# Antibody mutations against a HIT domain-containing protein

The target is a HIT domain-containing protein from Candidatus Woesebacteria.

Target sequence: MEECIFCQIVKGQTGTKIEKETDNLIVFRDINPQAAIHLLIVPKKHIKDLGDLEDKVWKEIKDISVIMASDRGAKGFRLIHNSGDAASIPHLQVHFLADVTPGRAQ

Starting antibody Fv, numbered sequentially along each chain: VH: QVQLVQSGAEVKKPGASVKVSCKASGYTFTDYLINWMRQAPGQGLEWMGWIYPQYDATTYADKFQGRVTFTLDTSISTAYMELSRLRSDDTAVYYCARRDDKSDSLDYWGQGTLVTVSS VL: DVVMTQSPLSLPVTLGQPASISCRSSQSLVHVYGKNNLHWYLQKPGQSPQLLIYLASNRFSGVPDRFSGSGSGTDFTLKISRVEAEDVGVYYCMQTIGGPFTFGQGTKLEIK

This is the structural model for those sequences.
């Protein structure tokens, strides 16, 4: 079985707590958080490359991120996408980091 | 003109469920969150959460997590709130309201739906 | 949770006189870029709430100019310059700086 870990999480096979789910996305906590609030926003479809992501799903990631920041009372947040060799898992993800300050790399 | 029209009053027994509808008109239904509130008789307002119709995404206040479900029928511009395992202290008027995307205010409200829970 | 505290809880007012309602939050309601995520509602007898003031000081469409809002951070005020009979009801402040969104307890305005 060559199924990636994010596909397993989407299918409910890992016991991962889902923080939020939409038509096209799941949102869950990063196992290695880099901020007080560190979530992964992951398309349900197995898409590796940002160029293959539908525009409507990209807009959905943006819209959901804004609402999540507002609902958590975050004064600032950062979105990070690591493409290609920068990605640790070959399934598209966007890191949502809240309560972060300017000047931080990564 | 923006309008939210809710379903009629309900009388339920403890342990039952209730499903309240909220039909929107006068705007693009999918562009705005629908928030749900309730108001017990003689009491203040309590926020229950929201649904984002464009993405079928939800948030529930912790107090209602596990008992409330928000759903949609976008073909008829309607949002639903279902509350399960009803208790007498769930007796309240339930409201839907539209959340403005720029201010986060609740700018238009439904007329309210009285749900009475009694044995 | 952000706690919203209104005062007074009961406000008898003579017709034509001014009225003032205070709302205090347990934490700052200032959003980025200086906006205050505080809103005022009026619930007239037997009706649903209606938006009066959004973002602390902006009158909603159709709201008479005798209603004004002010304040920033944690202390906010709704003022009615000359109370009319149609202003009777319960006034609520509400914060939307963070979830859960919370309301004040309400201020019942009555004509004495």
């Amino acid at each position: 079985m060559e199924e990636c870990i994010f596909c397993q999480i989407v299918k409910g096979q890992t016991g991962t707590k889902i923080e939020k789910e939409t038509d096209n996305l799941i949102v869950f906590r990063d196992i290695n958080p880099q901020a007080a609030i560190h979530l992964l926003i992951v398309p349900k479809k197995h898409i590796k490359d940002l160029g293959d992501l539908e525009d409507k799903v990209w807009k959905e990631i943006k819209d959901i991120s804004v609402i999540m920041a507002s609902d958590r009372g975050a004064k600032g947040f950062r979105l990070i996408h690591n493409s290609g060799d920068a990605a640790s898992i070959p399934h598209l993800q966007v890191h949502f980091l809240a309560d972060v300050t300017p000047g931080r790399a990564q | 003109q923006v309008q939210l029209v809710q379903s009629g009053a309900e009388v339920k027994k403890p342990g039952a469920s209730v499903k309240v509808s909220c039909k929107a008109s006068g705007y693009t239904f999918t562009d705005y969150l629908i928030n749900w509130m309730r108001q017990a008789p003689g009491q203040g307002l309590e926020w229950m959460g929201w649904i984002y119709p464009q993405y079928d995404a939800t948030t529930y206040a912790d107090k209602f997590q596990g008992r409330v479900t928000f759903t949609l029928d976008t073909s008829i511009s309607t949002a639903y709130m279902e509350l399960s395992r009803l208790r007498s202290d769930d007796t309240a008027v339930y409201y839907c309201a539209r959340r403005d995307d720029k201010s986060d205010s609740l700018d238009y409200w439904g007329q309210g739906t009285l749900v009475t829970v009694s044995s | 949770d952000v706690v919203m505290t209104q005062s007074p809880l009961s406000l008898p007012v003579t017709l034509g006189q001014p009225a003032s309602i205070s709302c205090r939050s347990s934490q700052s309601l200032v959003h980025v870029y200086g906006k205050n995520n505080l809103h005022w509602y009026l619930q007239k007898p037997g009706q649903s709430p209606q938006l009066l003031i959004y973002l602390a000081s902006n009158r909603f469409s159709g709201v008479p100019d005798r209603f004004s809002g002010s304040g920033s951070g944690t202390d906010f005020t709704l003022k009615i310059s000359r109370v009319e009979a149609e202003d009777v009801g319960v006034y609520y402040c509400m914060q939307t700086i963070g979830g859960p969104f919370t309301f004040g307890q309400g201020t019942k305005l009555e004509i004495k």

Every structure and effect on binding below is a computed prediction, plausible but unmeasured.

## Light-chain G98S

Does the light-chain G98S candidate gain or lose affinity against the starting design, our first incumbent? It loses predicted affinity. In CDR-L3, Gly98 only grazes target Ser70, Asp71 and Gly73. The serine version has no reliable pose, and those faint contacts do not explain the loss.

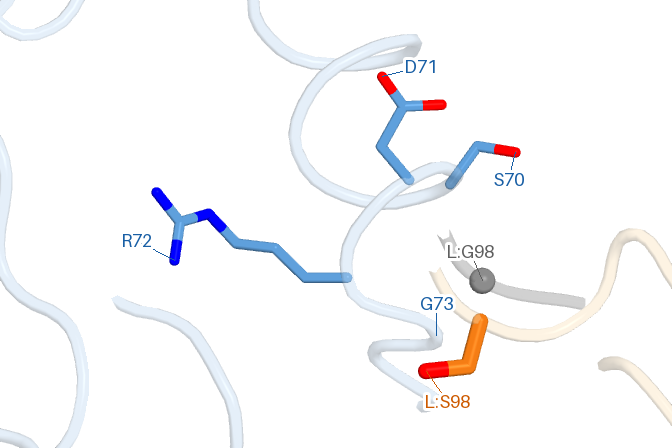
Light-chain G98S near target Ser70 to Gly73, with the old residue gray, the new one orange and the target blue. Each close-up shows one of several predicted models, with close polar atoms joined by dashes; the text follows the consensus of the predictions, so the two can differ.

## Heavy-chain A57N and T59Q

Is binding preserved, improved or reduced after heavy-chain A57N and T59Q? Greatly reduced, the prediction says. In CDR-H2, Ala57 rests against target Thr22, and Thr59 hydrogen-bonds to target Lys20. The longer replacements may fit poorly here, but their placement is uncertain and neither can be blamed alone.

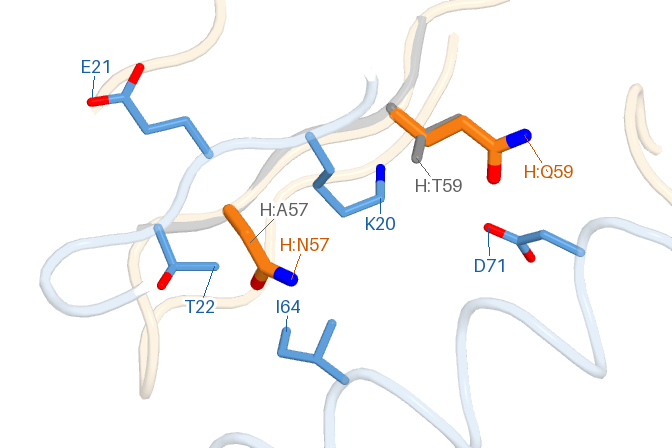
Heavy-chain A57N and T59Q, overlaid on the incumbent's pose near target Lys20, Glu21 and Thr22.

## Heavy-chain L33Y

Would heavy-chain L33Y leave binding unaffected? No, predicted binding drops sharply. Leu33 of CDR-H1 makes a hydrophobic contact with Ile67 on the target's helix. Tyrosine may be too bulky or polar for that spot, though there is no dependable pose to check.

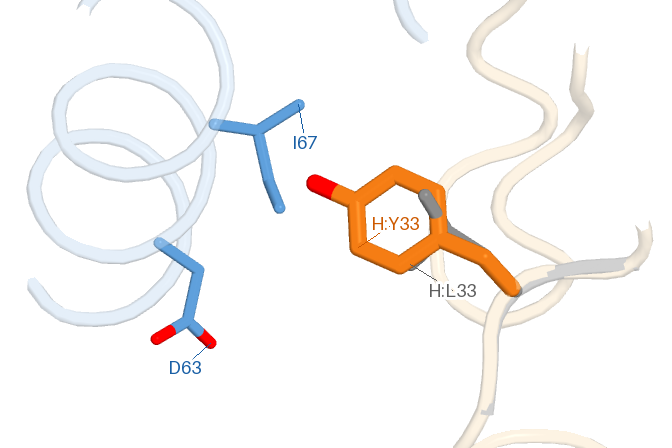
Heavy-chain L33Y, overlaid on the incumbent's pose beside target Asp63 and Ile67.

## Light-chain G98L

Does light-chain G98L raise or lower affinity? It lowers predicted affinity. Leucine offers a greasy side chain where glycine hardly reaches target Ser70, Asp71 and Gly73, yet no clear binding arrangement emerges. As with serine, the cause stays open.

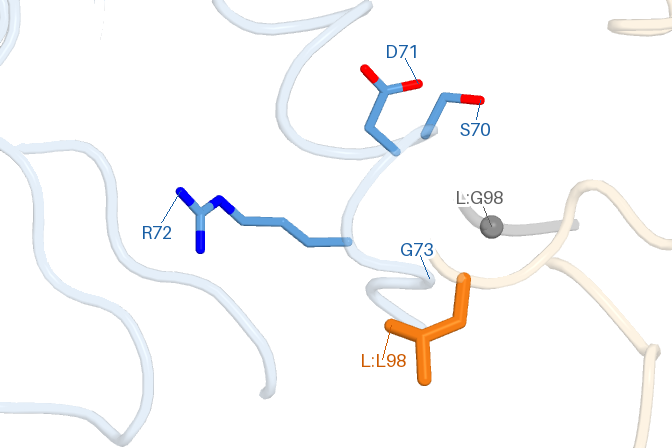
Light-chain G98L beside target Ser70, Asp71, Arg72 and Gly73.

## Heavy-chain R99L

Is binding kept, strengthened or weakened by heavy-chain R99L? Predicted binding is much weaker. Arg99 of CDR-H3 forms a salt bridge with target Asp71. The candidate cannot be placed reliably, but leucine has no charge to offer, so losing that bridge is the likely cost.

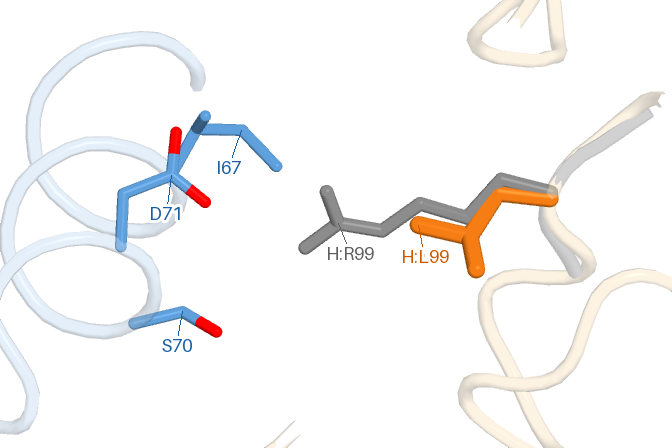
Heavy-chain R99L, overlaid on the incumbent's pose near target Ile67, Ser70 and Asp71.

## Heavy-chain D104S

Is it true that heavy-chain D104S makes no difference? No, binding is expected to drop. Asp104 of CDR-H3 only brushes target Ser70, and the serine's position is unresolved, so the contacts give no clear explanation.

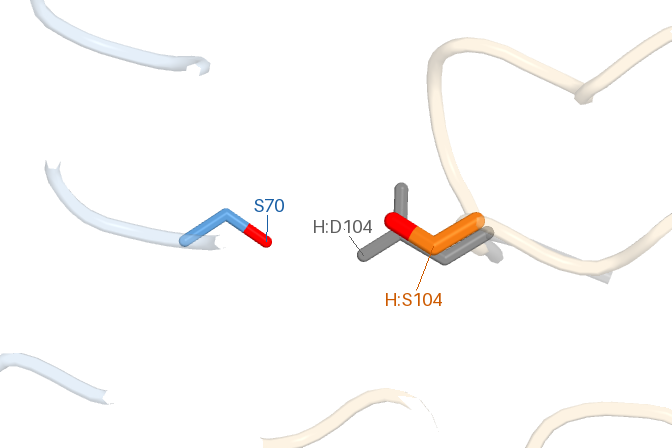
Heavy-chain D104S next to target Ser70.

## Heavy-chain W50T and D56K

Does a candidate with heavy-chain W50T and D56K gain or lose affinity? It is predicted to lose it. In CDR-H2, Trp50 lies against target Ile67 and Asp71 and hydrogen-bonds to the latter, while Asp56 sits near the similarly negative target Asp23.

Lysine should remove that repulsion, but threonine cannot replace a broad ring. Losing tryptophan may outweigh any benefit, although the pose is uncertain and the two effects cannot be separated.

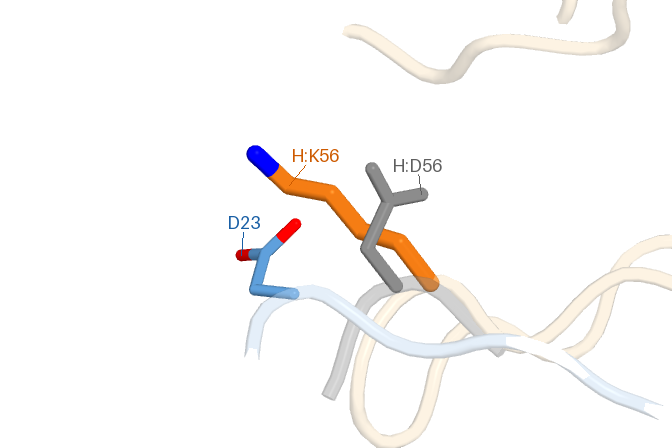
Heavy-chain D56K next to target Asp23.

## Heavy-chain T59A

Is binding preserved, improved or reduced following heavy-chain T59A? Reduced, by prediction. Alanine lacks the hydroxyl through which Thr59 bonds to Lys20 on a target strand. That probably accounts for the loss, though the new contacts are unknown.

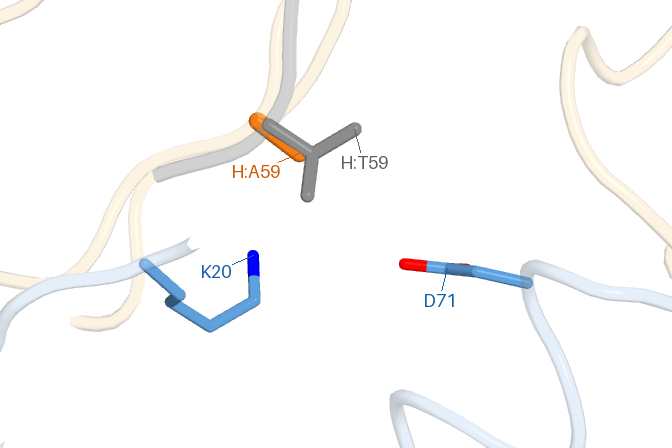
Heavy-chain T59A with target Lys20 and Asp71.

## Heavy-chain R99F

Would binding stay the same with heavy-chain R99F? No, computed binding falls, though less than with leucine. Neither replacement gives a trustworthy pose or can form the salt bridge to target Asp71, which suggests that hydrophobic bulk is a poor substitute for charge here.

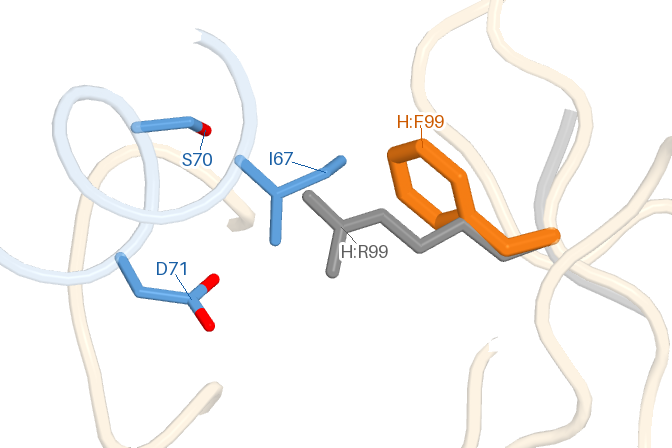
Heavy-chain R99F, overlaid on the incumbent's pose near target Ile67, Ser70 and Asp71.

## Heavy-chain Y52F and light-chain G98P

Do heavy-chain Y52F and light-chain G98P together raise or lower affinity? Neither: predicted affinity is about the same, and the starting design remains the incumbent.

Tyr52 of CDR-H2 lies against target Asp63, Ile64 and Ile67, whereas phenylalanine keeps only Ile67. Heavy-chain Leu33 also loses its packing with target Ile67, as does heavy-chain Tyr55 with target Ile64. Meanwhile, light-chain Pro98 settles against target Arg72. A gain on one chain may offset losses on the other.

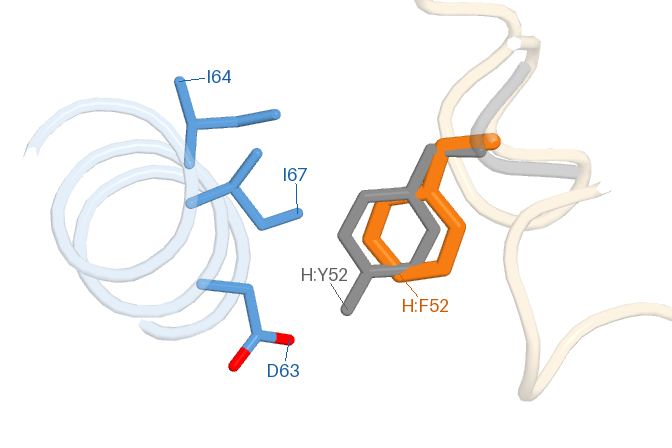
Heavy-chain Y52F with target Asp63, Ile64 and Ile67.

## Light-chain F101Y

Does binding hold, improve or decline with light-chain F101Y? It declines steeply in the prediction. Phe101 of CDR-L3 makes only glancing contact with target Asp71. There may be no room for an added hydroxyl, but without a credible pose that is a guess.

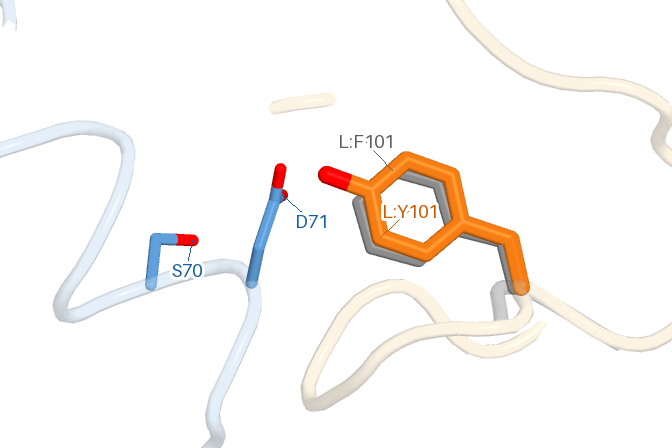
Light-chain F101Y, overlaid on the incumbent's pose near target Ser70 and Asp71.

## Light-chain V32D

Is it true that light-chain V32D leaves binding unaffected? No, modelled binding drops. Val32 of CDR-L1 leans on Lys75 in a target loop. Aspartate might seem a natural partner for lysine, but no convincing pose appears. Perhaps this contact relies on lysine's hydrocarbon stem, which suits valine better.

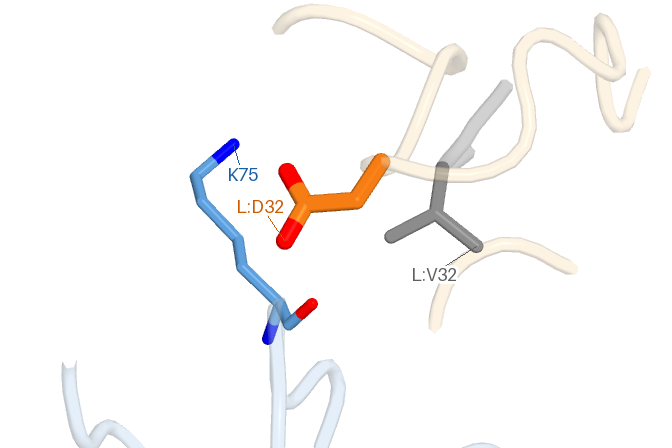
Light-chain V32D beside target Lys75.

## Heavy-chain T59V

Does the heavy-chain T59V candidate gain or lose affinity? It loses a great deal of predicted affinity. Valine has nearly threonine's shape, but its side chain cannot hydrogen-bond to target Lys20. Together with the alanine result, this points to the hydroxyl as the useful feature. The uncertain pose does not reveal why valine fares worse than alanine.

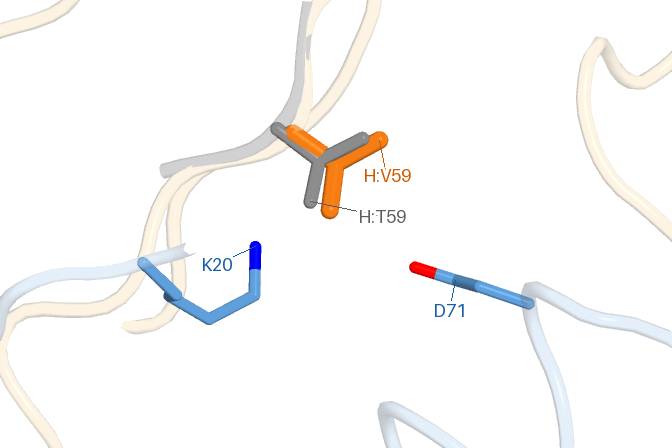
Heavy-chain T59V, overlaid on the incumbent's pose near target Lys20 and Asp71.

## Heavy-chain Y55F

Is binding preserved, improved or reduced by heavy-chain Y55F? Predicted binding is greatly reduced. Tyr55 of CDR-H2 nestles among target Thr22, Glu60, Asp63 and Ile64. Its backbone bonds to that of target Asp23, and its hydroxyl bonds to target Asp63. Phenylalanine keeps the ring yet yields no reliable pose, suggesting that the hydroxyl is an important anchor.

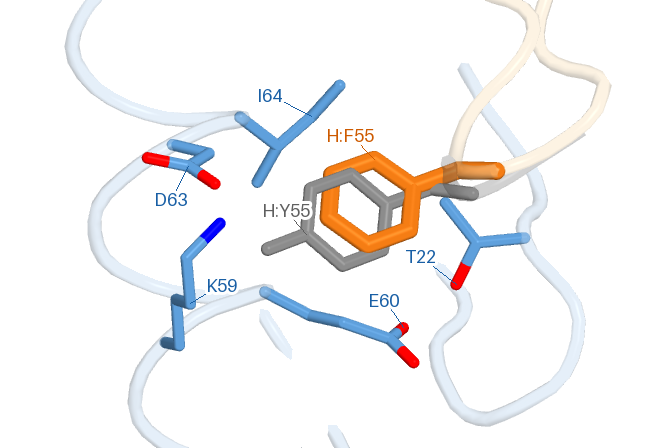
Heavy-chain Y55F among target Thr22, Lys59, Glu60, Asp63 and Ile64.

## Heavy-chain D56N

Would heavy-chain D56N leave binding unchanged? No, predicted binding rises, and this candidate becomes the incumbent. Asp56 holds a negative charge near Asp23 in a target loop. Asparagine is similar in size but neutral, and it hydrogen-bonds to that residue. The gain probably comes from turning a repulsion into an attraction.

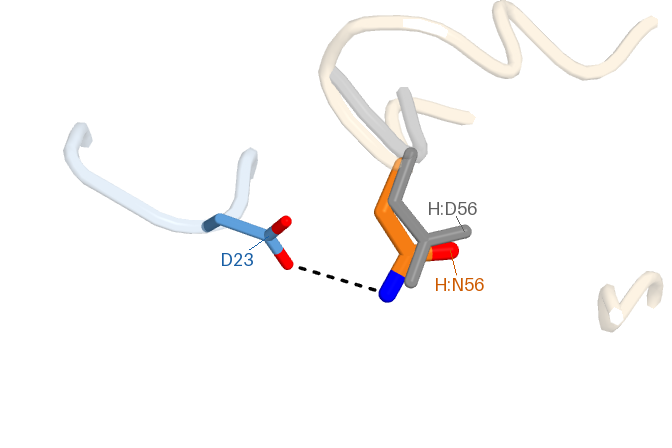
Heavy-chain D56N next to target Asp23.

## Light-chain I97L and G98R

Does adding light-chain I97L and G98R to the new incumbent raise or lower affinity? It raises predicted affinity, and both mutations carry forward.

Beforehand, these CDR-L3 residues only skim the target, Ile97 near Ser70 and Gly73, and Gly98 near Asp71 and Gly73. Now Leu97 fits against target Gly73 and makes a backbone-to-backbone hydrogen bond with it. Arg98 lies along target Arg72 and bonds to its backbone. This closer fit plausibly explains the gain despite the arginines' like charges, but neither mutation can take sole credit.

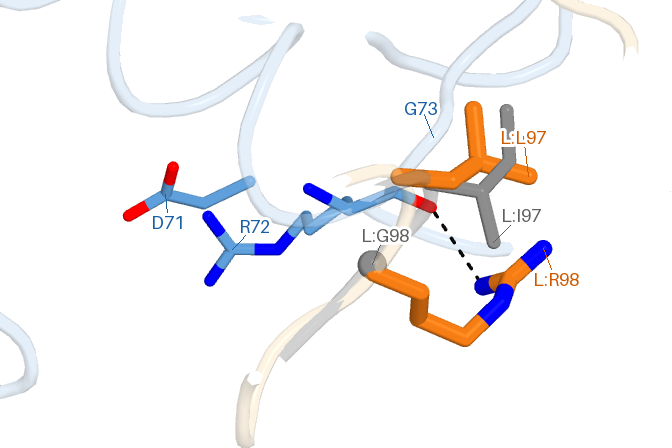
Light-chain I97L and G98R with target Asp71, Arg72 and Gly73.

## Light-chain G99V

Is binding preserved, improved or reduced following light-chain G99V? Improved, by prediction, making this candidate the incumbent. At this CDR-L3 position, valine keeps glycine's hydrogen bond to the backbone of target Asp71 and adds packing against that residue.

Light-chain His31 also comes to rest on target Ser70 and Gly73 and bonds to the Ser70 backbone, while light-chain Arg98 loses its hydrogen bond to target Arg72. The added contacts appear to outweigh that loss.

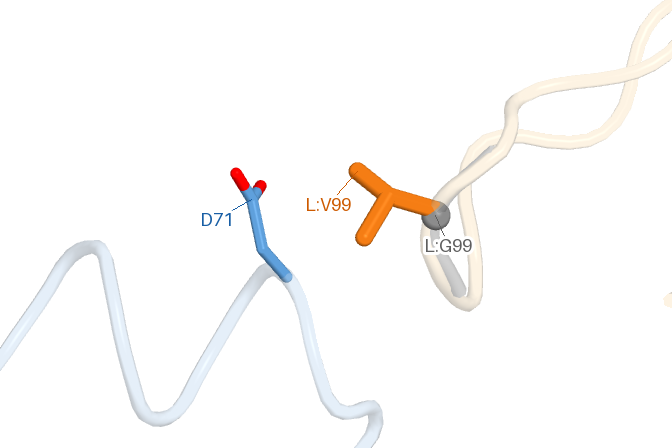
Light-chain G99V beside target Asp71.

## The design with heavy-chain D56N and light-chain I97L, G98R and G99V

The best candidate overall combines these mutations. It is predicted to bind far better than the starting design, and its interface is modelled with confidence.

Its sequence: VH: QVQLVQSGAEVKKPGASVKVSCKASGYTFTDYLINWMRQAPGQGLEWMGWIYPQYNATTYADKFQGRVTFTLDTSISTAYMELSRLRSDDTAVYYCARRDDKSDSLDYWGQGTLVTVSS VL: DVVMTQSPLSLPVTLGQPASISCRSSQSLVHVYGKNNLHWYLQKPGQSPQLLIYLASNRFSGVPDRFSGSGSGTDFTLKISRVEAEDVGVYYCMQTLRVPFTFGQGTKLEIK

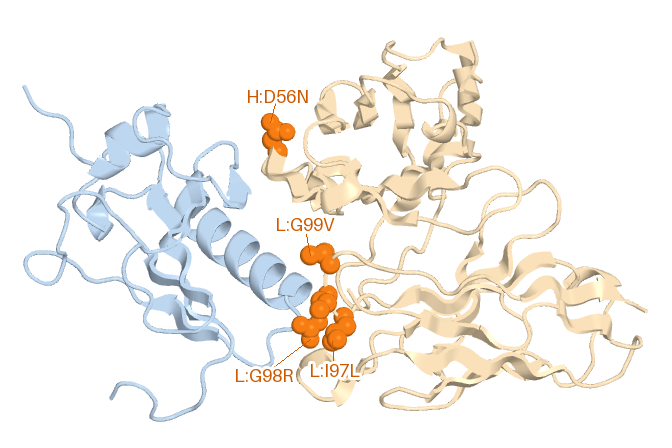
The whole final complex, with the target pale blue, the antibody pale orange and side chains that differ from the start as orange spheres.

## What this target wants from a binder

Along the target's helix, the predictions favor hydrophobic packing secured by specific polar partners. Heavy-chain Leu33 and Trp50 cover target Ile67, while heavy-chain Tyr52 and Tyr55 cover target Asp63 and Ile64. Heavy-chain position 55 does best with tyrosine's hydroxyl, which in the final model bonds to target Lys59 and Asp63. Heavy-chain position 99 does best with a positive arginine facing target Asp71, and heavy-chain Asp104, which ends up bonded to target Ser70, is worth keeping.

Across target Lys20 to Asp23, they favor compact heavy-chain residues: a neutral amide at 56, threonine's hydroxyl at 59 and, less certainly, alanine at 57.

Where the helix gives way to a loop, they favor close packing and backbone hydrogen bonds from the light chain. Its Leu97, Arg98 and Val99 together engage target Asp71 to Gly73, supported by light-chain His31, while the nonpolar light-chain Val32 meets target Lys75.

On the heavy chain, the predictions argue against an acid at 56, removing the hydroxyl at 55 or 59, or putting a hydrophobic residue at 99. They also disfavor aspartate at light-chain 32, serine or leucine alone at light-chain 98, and tyrosine at heavy-chain 33 or light-chain 101. Even a swap that looks conservative deserves care here, since adding or removing a single hydroxyl can cost much of the predicted binding.